Scientist: The target is a polymerase nucleotidyl transferase domain-containing protein from Hymenobacteraceae: MVTQQTALVRVRQFLDELQQLGIPLRQAILFGSFARNEQHEYSDIDLALVADGFTGAAFIDMKPFIRAVVKHVDIEPHTFSPEQFTNWNPFVQEIKRTGIVIGAWEPKATDNRAIHM

The starting binder is a nanobody, numbered sequentially along its chain: QVQLQESGGGLVQPGGSLRLSCAASGFTLGAYIFSWVRQAPGEGREWVSSILSIGGPTYYADSVKGRFTIARDNVKNTLYLLMDSLKSDDTAVYYCARMNLDTGRRSWGQGTQVTVSS

Backbone model:
């Protein structure tokens, strides 16, 4: 039976793979039944992924890490840009209020931050 | 609503071959990942192989590389798993799965039993 503890291990492995691929993650948040400890045998692991450069269109956002997605059959990824994750979307509000933050990273320094610097 | 139905399982001797089929009812337009996933008694689900819907790359678990081949017939809307050089460790229920790349949601078939035994 998949437990919350087992789900956390699988999510950390998944996130390690994304980081090895250079995905500029800002946050990763477990939500849904596994966050509430209400999962059953076939529950998917709902995972919110916030990264610089994500568009919110999953088919675009997931291309760079598709190999990780296929391997981790239990994980249902939901991609957001940082801007989308701070808007008044009720789904995002629910994730922030009820989810378990698995990881948080500082914004990646960019080679093209001359204006910002 | 999409339904996935596996077939082609059975009892086979070690070293034997099987071809599994997964028929998808309904619509398949869009970007999808098609996968084979297996589950042995008392074990978790184990990913076997995947193929992208748009003539894309194939992917294999290390345990099956060189022995299994995933293929898709776009005309028949059918996913295949060609299994050669079967071992007792390949005994499992094999599930067909489809992930919608737009939403991240998966649909699962009901499974077909493969038993490798002498």
């Amino acid at each position: 039976m998949v437990t919350q503890q087992t789900a956390l291990v699988r999510v950390r492995q998944f996130l390690d793979e994304l980081q090895q691929l250079g995905i500029p993650l800002r946050q990763a948040i477990l939500f849904g039944s596994f966050a509430r400890n209400e999962q059953h045998e076939y529950s998917d692991i709902d995972l919110a992924l916030v990264a610089d450069g994500f568009t919110g269109a999953a088919f675009i956002d997931m291309k760079p890490f598709i190999r990780a997605v296929v391997k981790h059959v239990d994980i249902e990824p939901h991609t957001f840009s940082p801007e989308q994750f701070t808007n008044w979307n009720p789904f995002v509000q629910e994730i922030k209020r009820t989810g378990i933050v698995i990881g948080a990273w500082e914004p990646k320094a960019t080679d093209n931050r001359a204006i910002h610097m | 609503q999409v339904q996935l139905q596996e077939s082609g399982g059975g009892l086979v001797q070690p070293g034997g071959s099987l071809r599994l089929s997964c028929a998808a009812s309904g619509f398949t337009l869009g970007a999808y990942i098609f996968s084979w996933v297996r589950q042995a008694p008392g074990e978790g689900r184990e990913w076997v192989s995947s193929i992208l819907s748009i003539g894309g790359p194939t992917y294999y678990a290390d345990s099956v590389k060189g022995r299994f081949t995933i293929a898709r017939d776009n005309v028949k809307n059918t996913l295949y798993l060609l299994m050669d050089s079967l071992k007792s460790d390949d005994t499992a229920v094999y599930y067909c799965a489809r992930m919608n790349l737009d939403t991240g949601r998966r649909s699962w078939g009901q499974g077909t039993q493969v038993t490798v035994s002498s």

Colleague: Every structure and effect on binding here is a computed prediction, not a measurement.

Scientist: Consider D102T in the binder's CDR3. Does it raise, lower or preserve binding?

Colleague: It preserves predicted binding. Neither aspartate nor threonine keeps a steady contact with the target, so this charge seems dispensable. The swap is not kept.

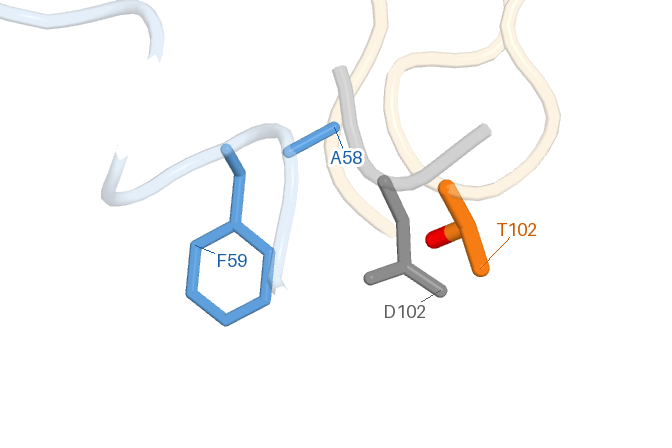
D102T near target A58 and F59, with the old side chain gray, the new one orange and target residues blue. Each close-up shows one of several predicted models, with close polar atoms joined by dashes; the description keeps to bonds found in a majority of the models.

Scientist: Would M99F, also in CDR3, compromise the binder's hold?

Colleague: Unlikely; the predicted hold stays about the same. Methionine rests against target V69, whereas the ring meets target M62, E76 and P77. The trade brings no clear advantage, so the starting design stays.

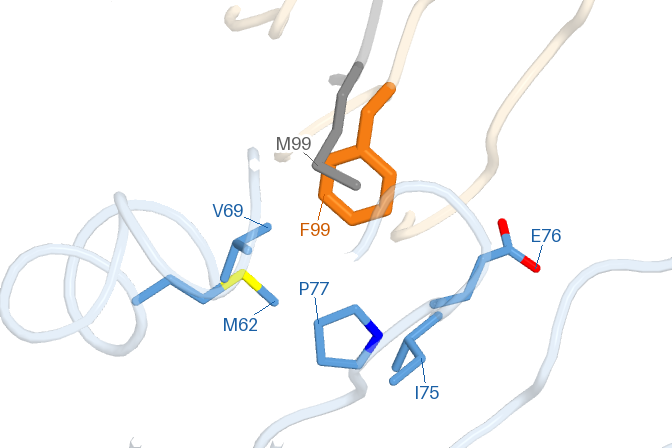
M99F with target M62, V69, E76 and P77.

Scientist: Do I33P in CDR1 and L101T in CDR3 together weaken the interaction?

Colleague: No, the modelled interaction is essentially unaffected. Proline keeps target I66 but gives up V70, which binder W47 also loses and binder L52 picks up. Threonine retains leucine's contact with target F59, and their backbones form a hydrogen bond. Gains and losses may cancel, and neither swap is kept.

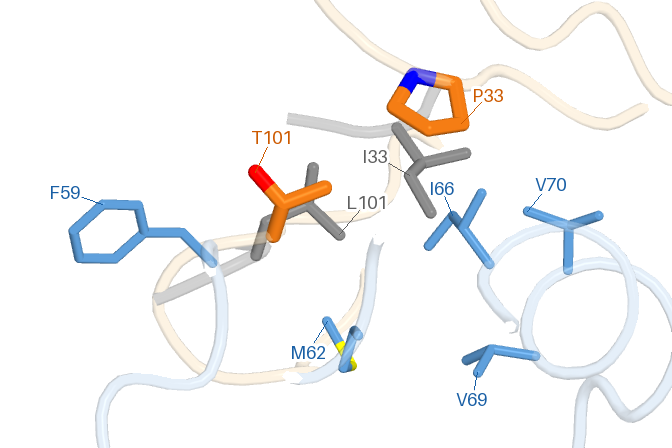
I33P and L101T with target F59, I66 and V70.

Scientist: How does the mutant with S50K in CDR2 and G104A in CDR3 stack up against the start?

Colleague: Far behind, with no reliable binding pose predicted. Binder S50 sits against target V70, while G104 grazes target E76 and P77. A long, charged lysine may fit badly beside that valine, but the two swaps can't be judged separately.

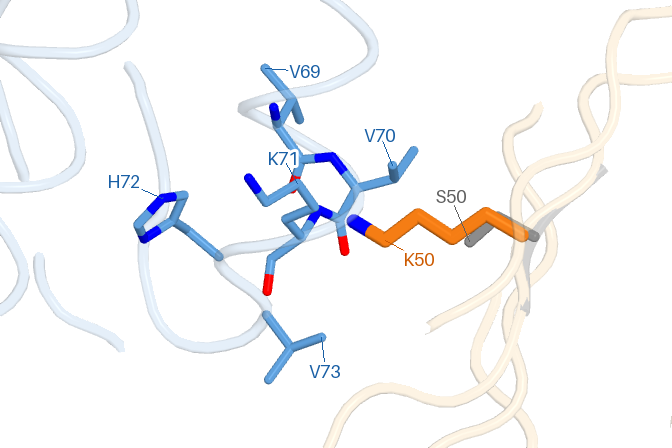
S50K laid onto the earlier design's pose, near target V70, K71 and V73.

Scientist: Does R106N in CDR3 improve binding?

Colleague: No, predicted binding declines sharply. The arginine hydrogen-bonds to the backbone of target V69, H72, V73 and I75, and lies against V73. Asparagine is probably too short to span those partners, and the mutant can't be placed with confidence.

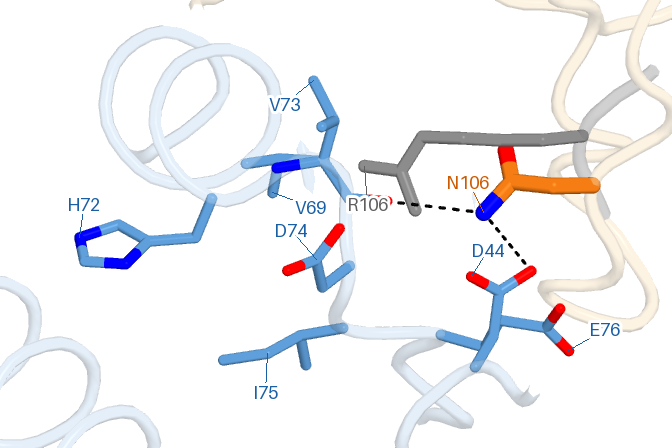
R106N with target V69, H72, V73 and I75.

Scientist: Does the neighbouring R105Y mutant bind more tightly?

Colleague: No, computed binding is essentially unchanged. Arginine only brushes target E76, while tyrosine lies against E76 and H78, with a backbone hydrogen bond to E76. The contacts don't explain the lack of gain. R105 stays.

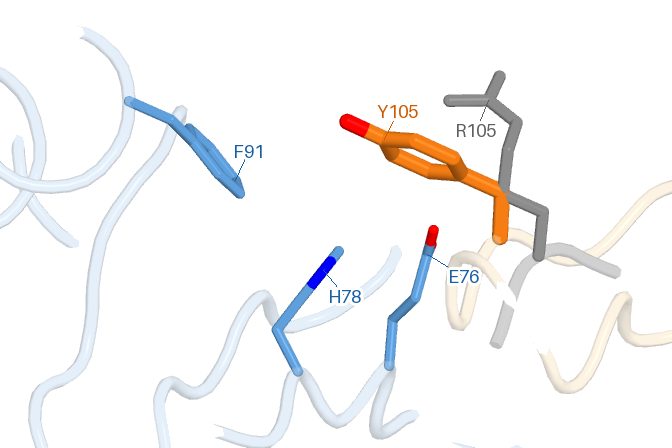
R105Y with target E76, H78 and F91.

Scientist: Consider M99G. What happens to binding?

Colleague: It falls steeply in the prediction, and the pose becomes uncertain. Glycine removes the side chain that meets target V69, perhaps leaving a cavity and loosening CDR3.

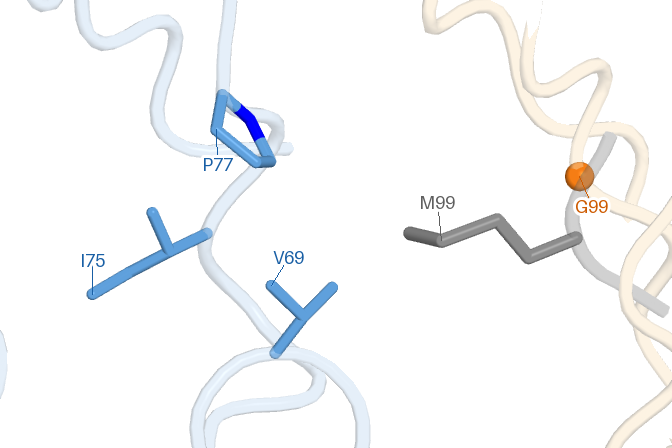
M99G with target V69, I75 and P77.

Scientist: Would I54E in CDR2 with T103I in CDR3 compromise the hold?

Colleague: Unlikely; the hold is predicted to tighten, and this becomes the best design so far. Position 54 has no lasting target contact either way, and 103 loses its faint touch on target E76 and H78. The contacts don't explain the gain, and neither swap can be credited alone.

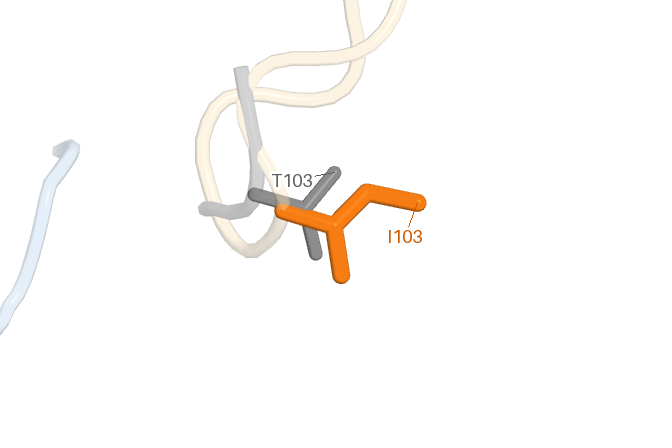
T103I, with no target residue close enough to be drawn.

Scientist: On that design, does I33L with L52I in CDR2 weaken the interaction?

Colleague: Yes, the modelled interaction weakens greatly. Position 33 keeps target V70 but loses I66. Binder L52 also rests on I66, whereas isoleucine only skims it and target F59. Binder Y59 gains contact with I66, and R106 a backbone hydrogen bond to target E76, but these apparently can't compensate.

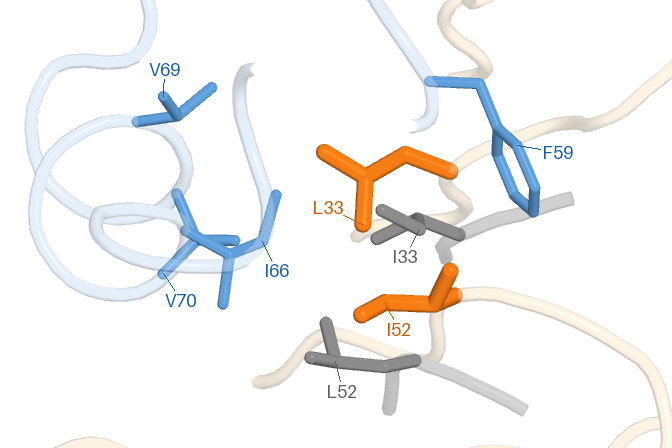
I33L and L52I with target F59, I66 and V70.

Scientist: How does A31P in CDR1 stack up against the best design so far?

Colleague: Roughly level in predicted binding. Neither residue steadily engages the target, which may be why a rigid proline is tolerated. Alanine stays.

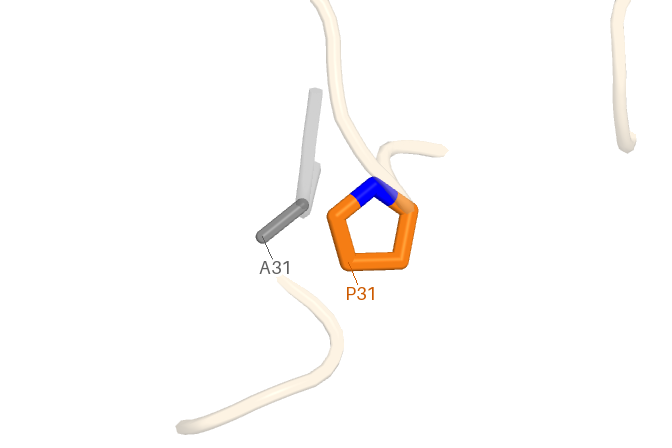
A31P, with no target residue near enough to be drawn.

Scientist: Does I33L by itself improve binding?

Colleague: No, predicted binding declines. Leucine again holds target V70 but misses I66, although binder R106 gains its backbone bond to target E76. Moving the side chain's branch point seems to spoil the fit against this helix. The loss is smaller than with L52I included, suggesting that swap adds harm in the pair.

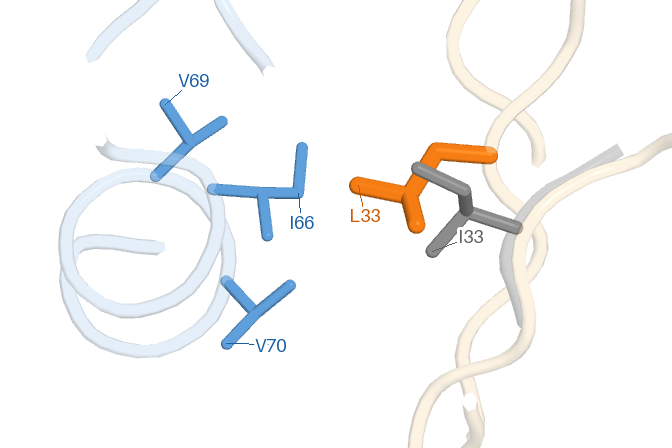
I33L with target I66, V69 and V70.

Scientist: Does the I33V mutant bind more tightly?

Colleague: No, computed binding is essentially unchanged, so I33 stays. Valine, branched close to the backbone like isoleucine, keeps target I66 and loses V70. Taken with proline and leucine, that suggests I66 is this position's more important partner.

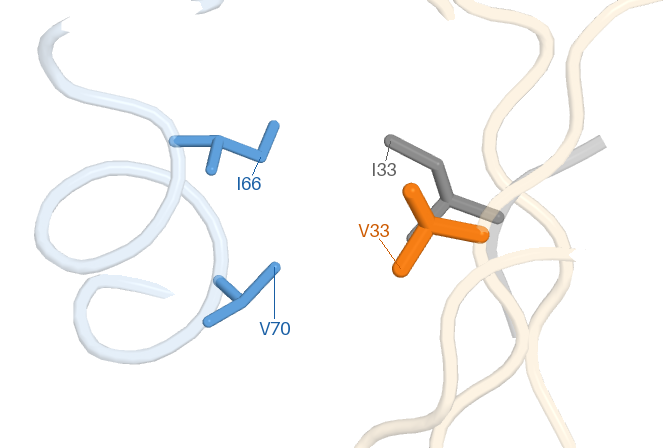
I33V with target I66 and V70.

Scientist: Consider G104V. Does it raise, lower or preserve binding?

Colleague: It raises predicted binding and is carried forward. Glycine hardly reaches target E76, while valine lies along the strand at E76, P77 and H78, plausibly filling empty space. Elsewhere, binder Y59 gains target I66, binder L101 gains target M62, and R106 adds a backbone hydrogen bond to target E76.

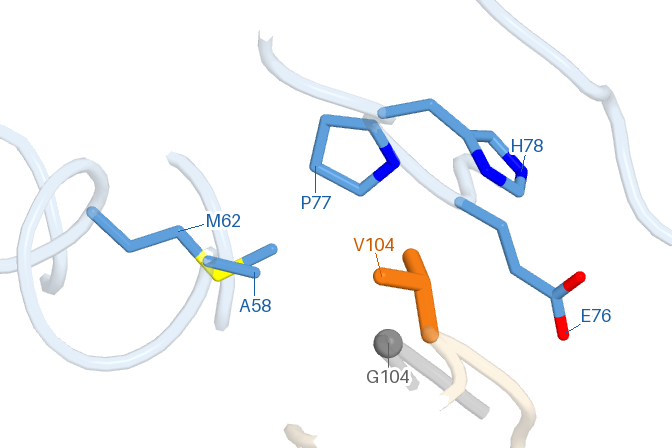
G104V with target M62, E76, P77 and H78.

Scientist: Would M99H now compromise the hold?

Colleague: Yes, severely, according to the prediction, which yields no dependable pose. In this design the methionine rests against target E76. Histidine's polar ring may be poorly suited to a spot flanked by the target's hydrophobic M62, V69 and P77.

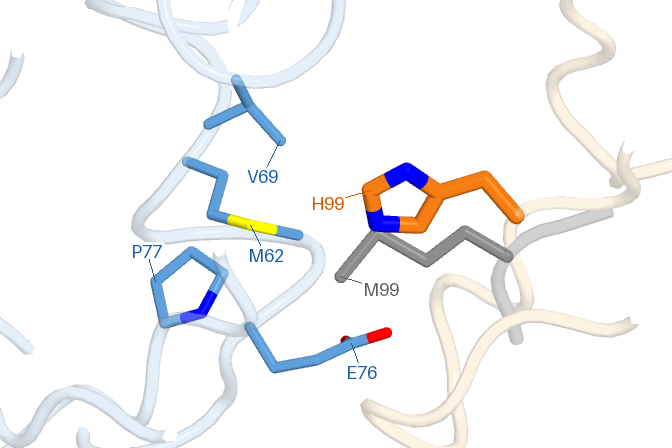
M99H with target M62, V69, E76 and P77.

Scientist: Does M99E weaken the interaction?

Colleague: Yes, it is predicted to be far weaker, with no trustworthy placement. Glutamate puts a negative charge where methionine meets the acidic target E76. Repulsion and the cost of burying a charge could both contribute.

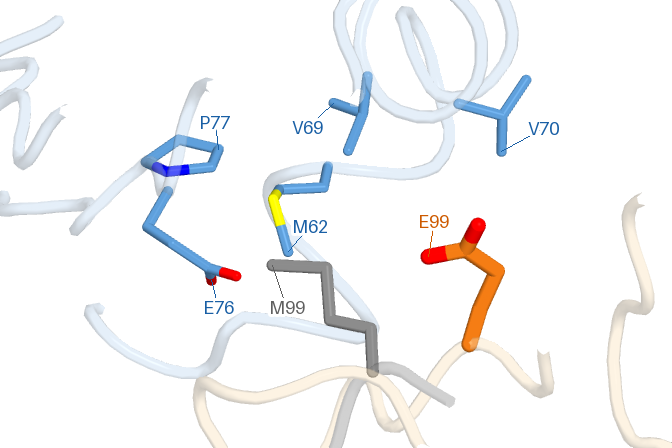
M99E with target M62, V69, E76 and P77.

Scientist: How does V104E stack up against the best design so far?

Colleague: Far behind in predicted binding, and its pose is unresolved. Valine offers a nonpolar surface to target E76, P77 and H78, whereas a carboxylate would probably be repelled by E76.

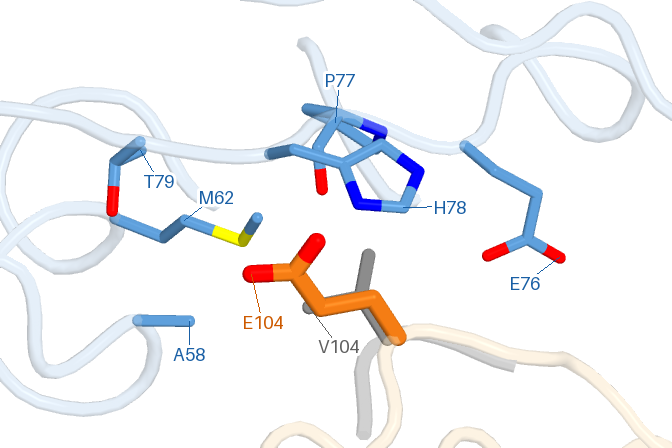
V104E with target E76, P77 and H78.

Scientist: Does M99F improve binding on the current design?

Colleague: Yes, predicted binding improves, and the swap is kept. Methionine's contact with target E76 gives way to a ring against M62, V69 and P77, a good hydrophobic match. On the starting design, the same swap is neutral and misses V69. The intervening swaps may seat the ring differently, though which is responsible isn't isolated.

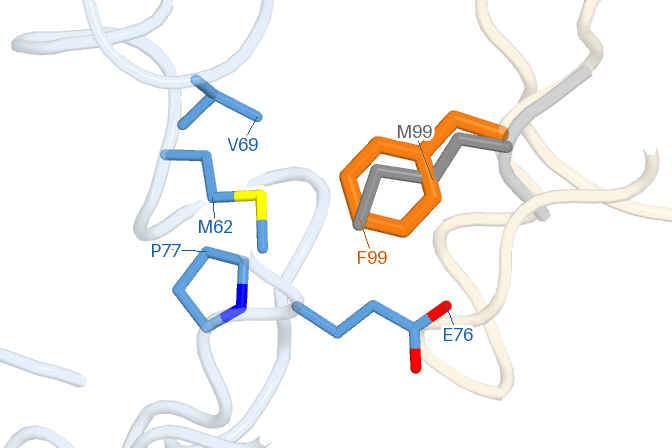
M99F with target M62, V69, E76 and P77.

Scientist: Does the V104S mutant bind more tightly?

Colleague: No, modelled binding is weaker. Serine hydrogen-bonds to the backbone of target P77 and still touches H78, but loses valine's packing against E76 and P77. The new bond apparently doesn't repay that loss.

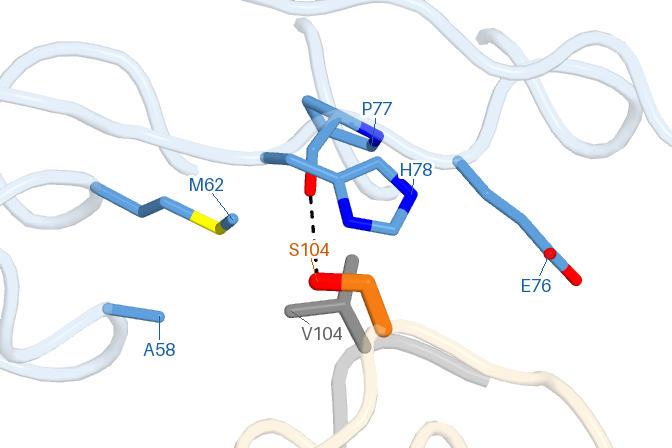
V104S with target E76, P77 and H78.

Scientist: Consider L101I with V104F. Where does that leave binding?

Colleague: Much lower, as computed. Isoleucine adds target I66 to F59 and M62, and phenylalanine adds target M62 to E76, P77 and H78. However, binder F99 loses M62, and framework V37 and W47 lose target V73. Crowding may shift the binder, but neither swap can be blamed alone.

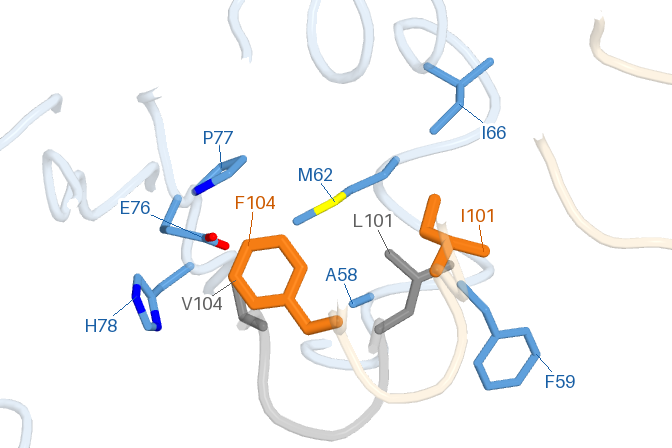
L101I and V104F with target F59, M62, I66, E76, P77 and H78.

Scientist: Which design is best overall?

Colleague: The one carrying I54E, M99F, T103I and G104V, which has a confidently modelled interface and is predicted to bind far better than the start: QVQLQESGGGLVQPGGSLRLSCAASGFTLGAYIFSWVRQAPGEGREWVSSILSEGGPTYYADSVKGRFTIARDNVKNTLYLLMDSLKSDDTAVYYCARFNLDIVRRSWGQGTQVTVSS

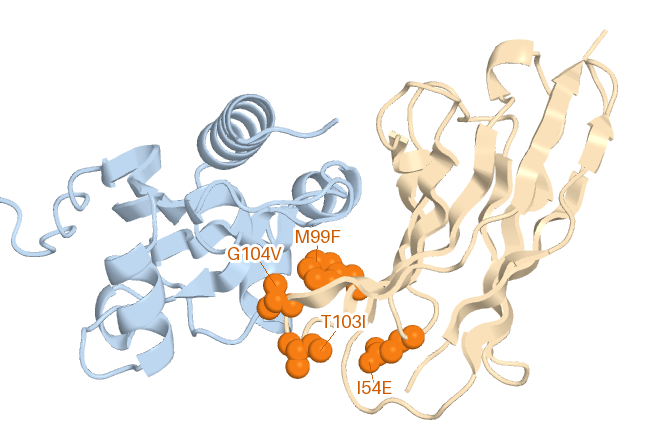
The final complex, with the target pale blue, the binder pale orange and side chains that differ from the start as orange spheres.

Scientist: What does this target want from a binder?

Colleague: The predictions favor well-fitted nonpolar packing from CDR3. That means a compact valine at 104 along target E76, P77 and H78 and, in that setting, phenylalanine at 99 against target M62, V69 and P77. Binder L101 covers target F59 and M62. They also favor arginine at 106 for its hydrogen bonds to the target's backbone, and isoleucine or valine at 33 to reach target I66.

Around these, the best design keeps L52 and sets a small S50 against target V70. Its framework V37, W47 and W108 gather around target V73, and R45 forms a salt bridge with target D74, though those framework positions are untested.

The predictions argue against glycine, histidine or glutamate at 99, serine or glutamate at 104, asparagine at 106 and leucine at 33. They also caution against added bulk that wins local contacts while the framework loses its grip on V73.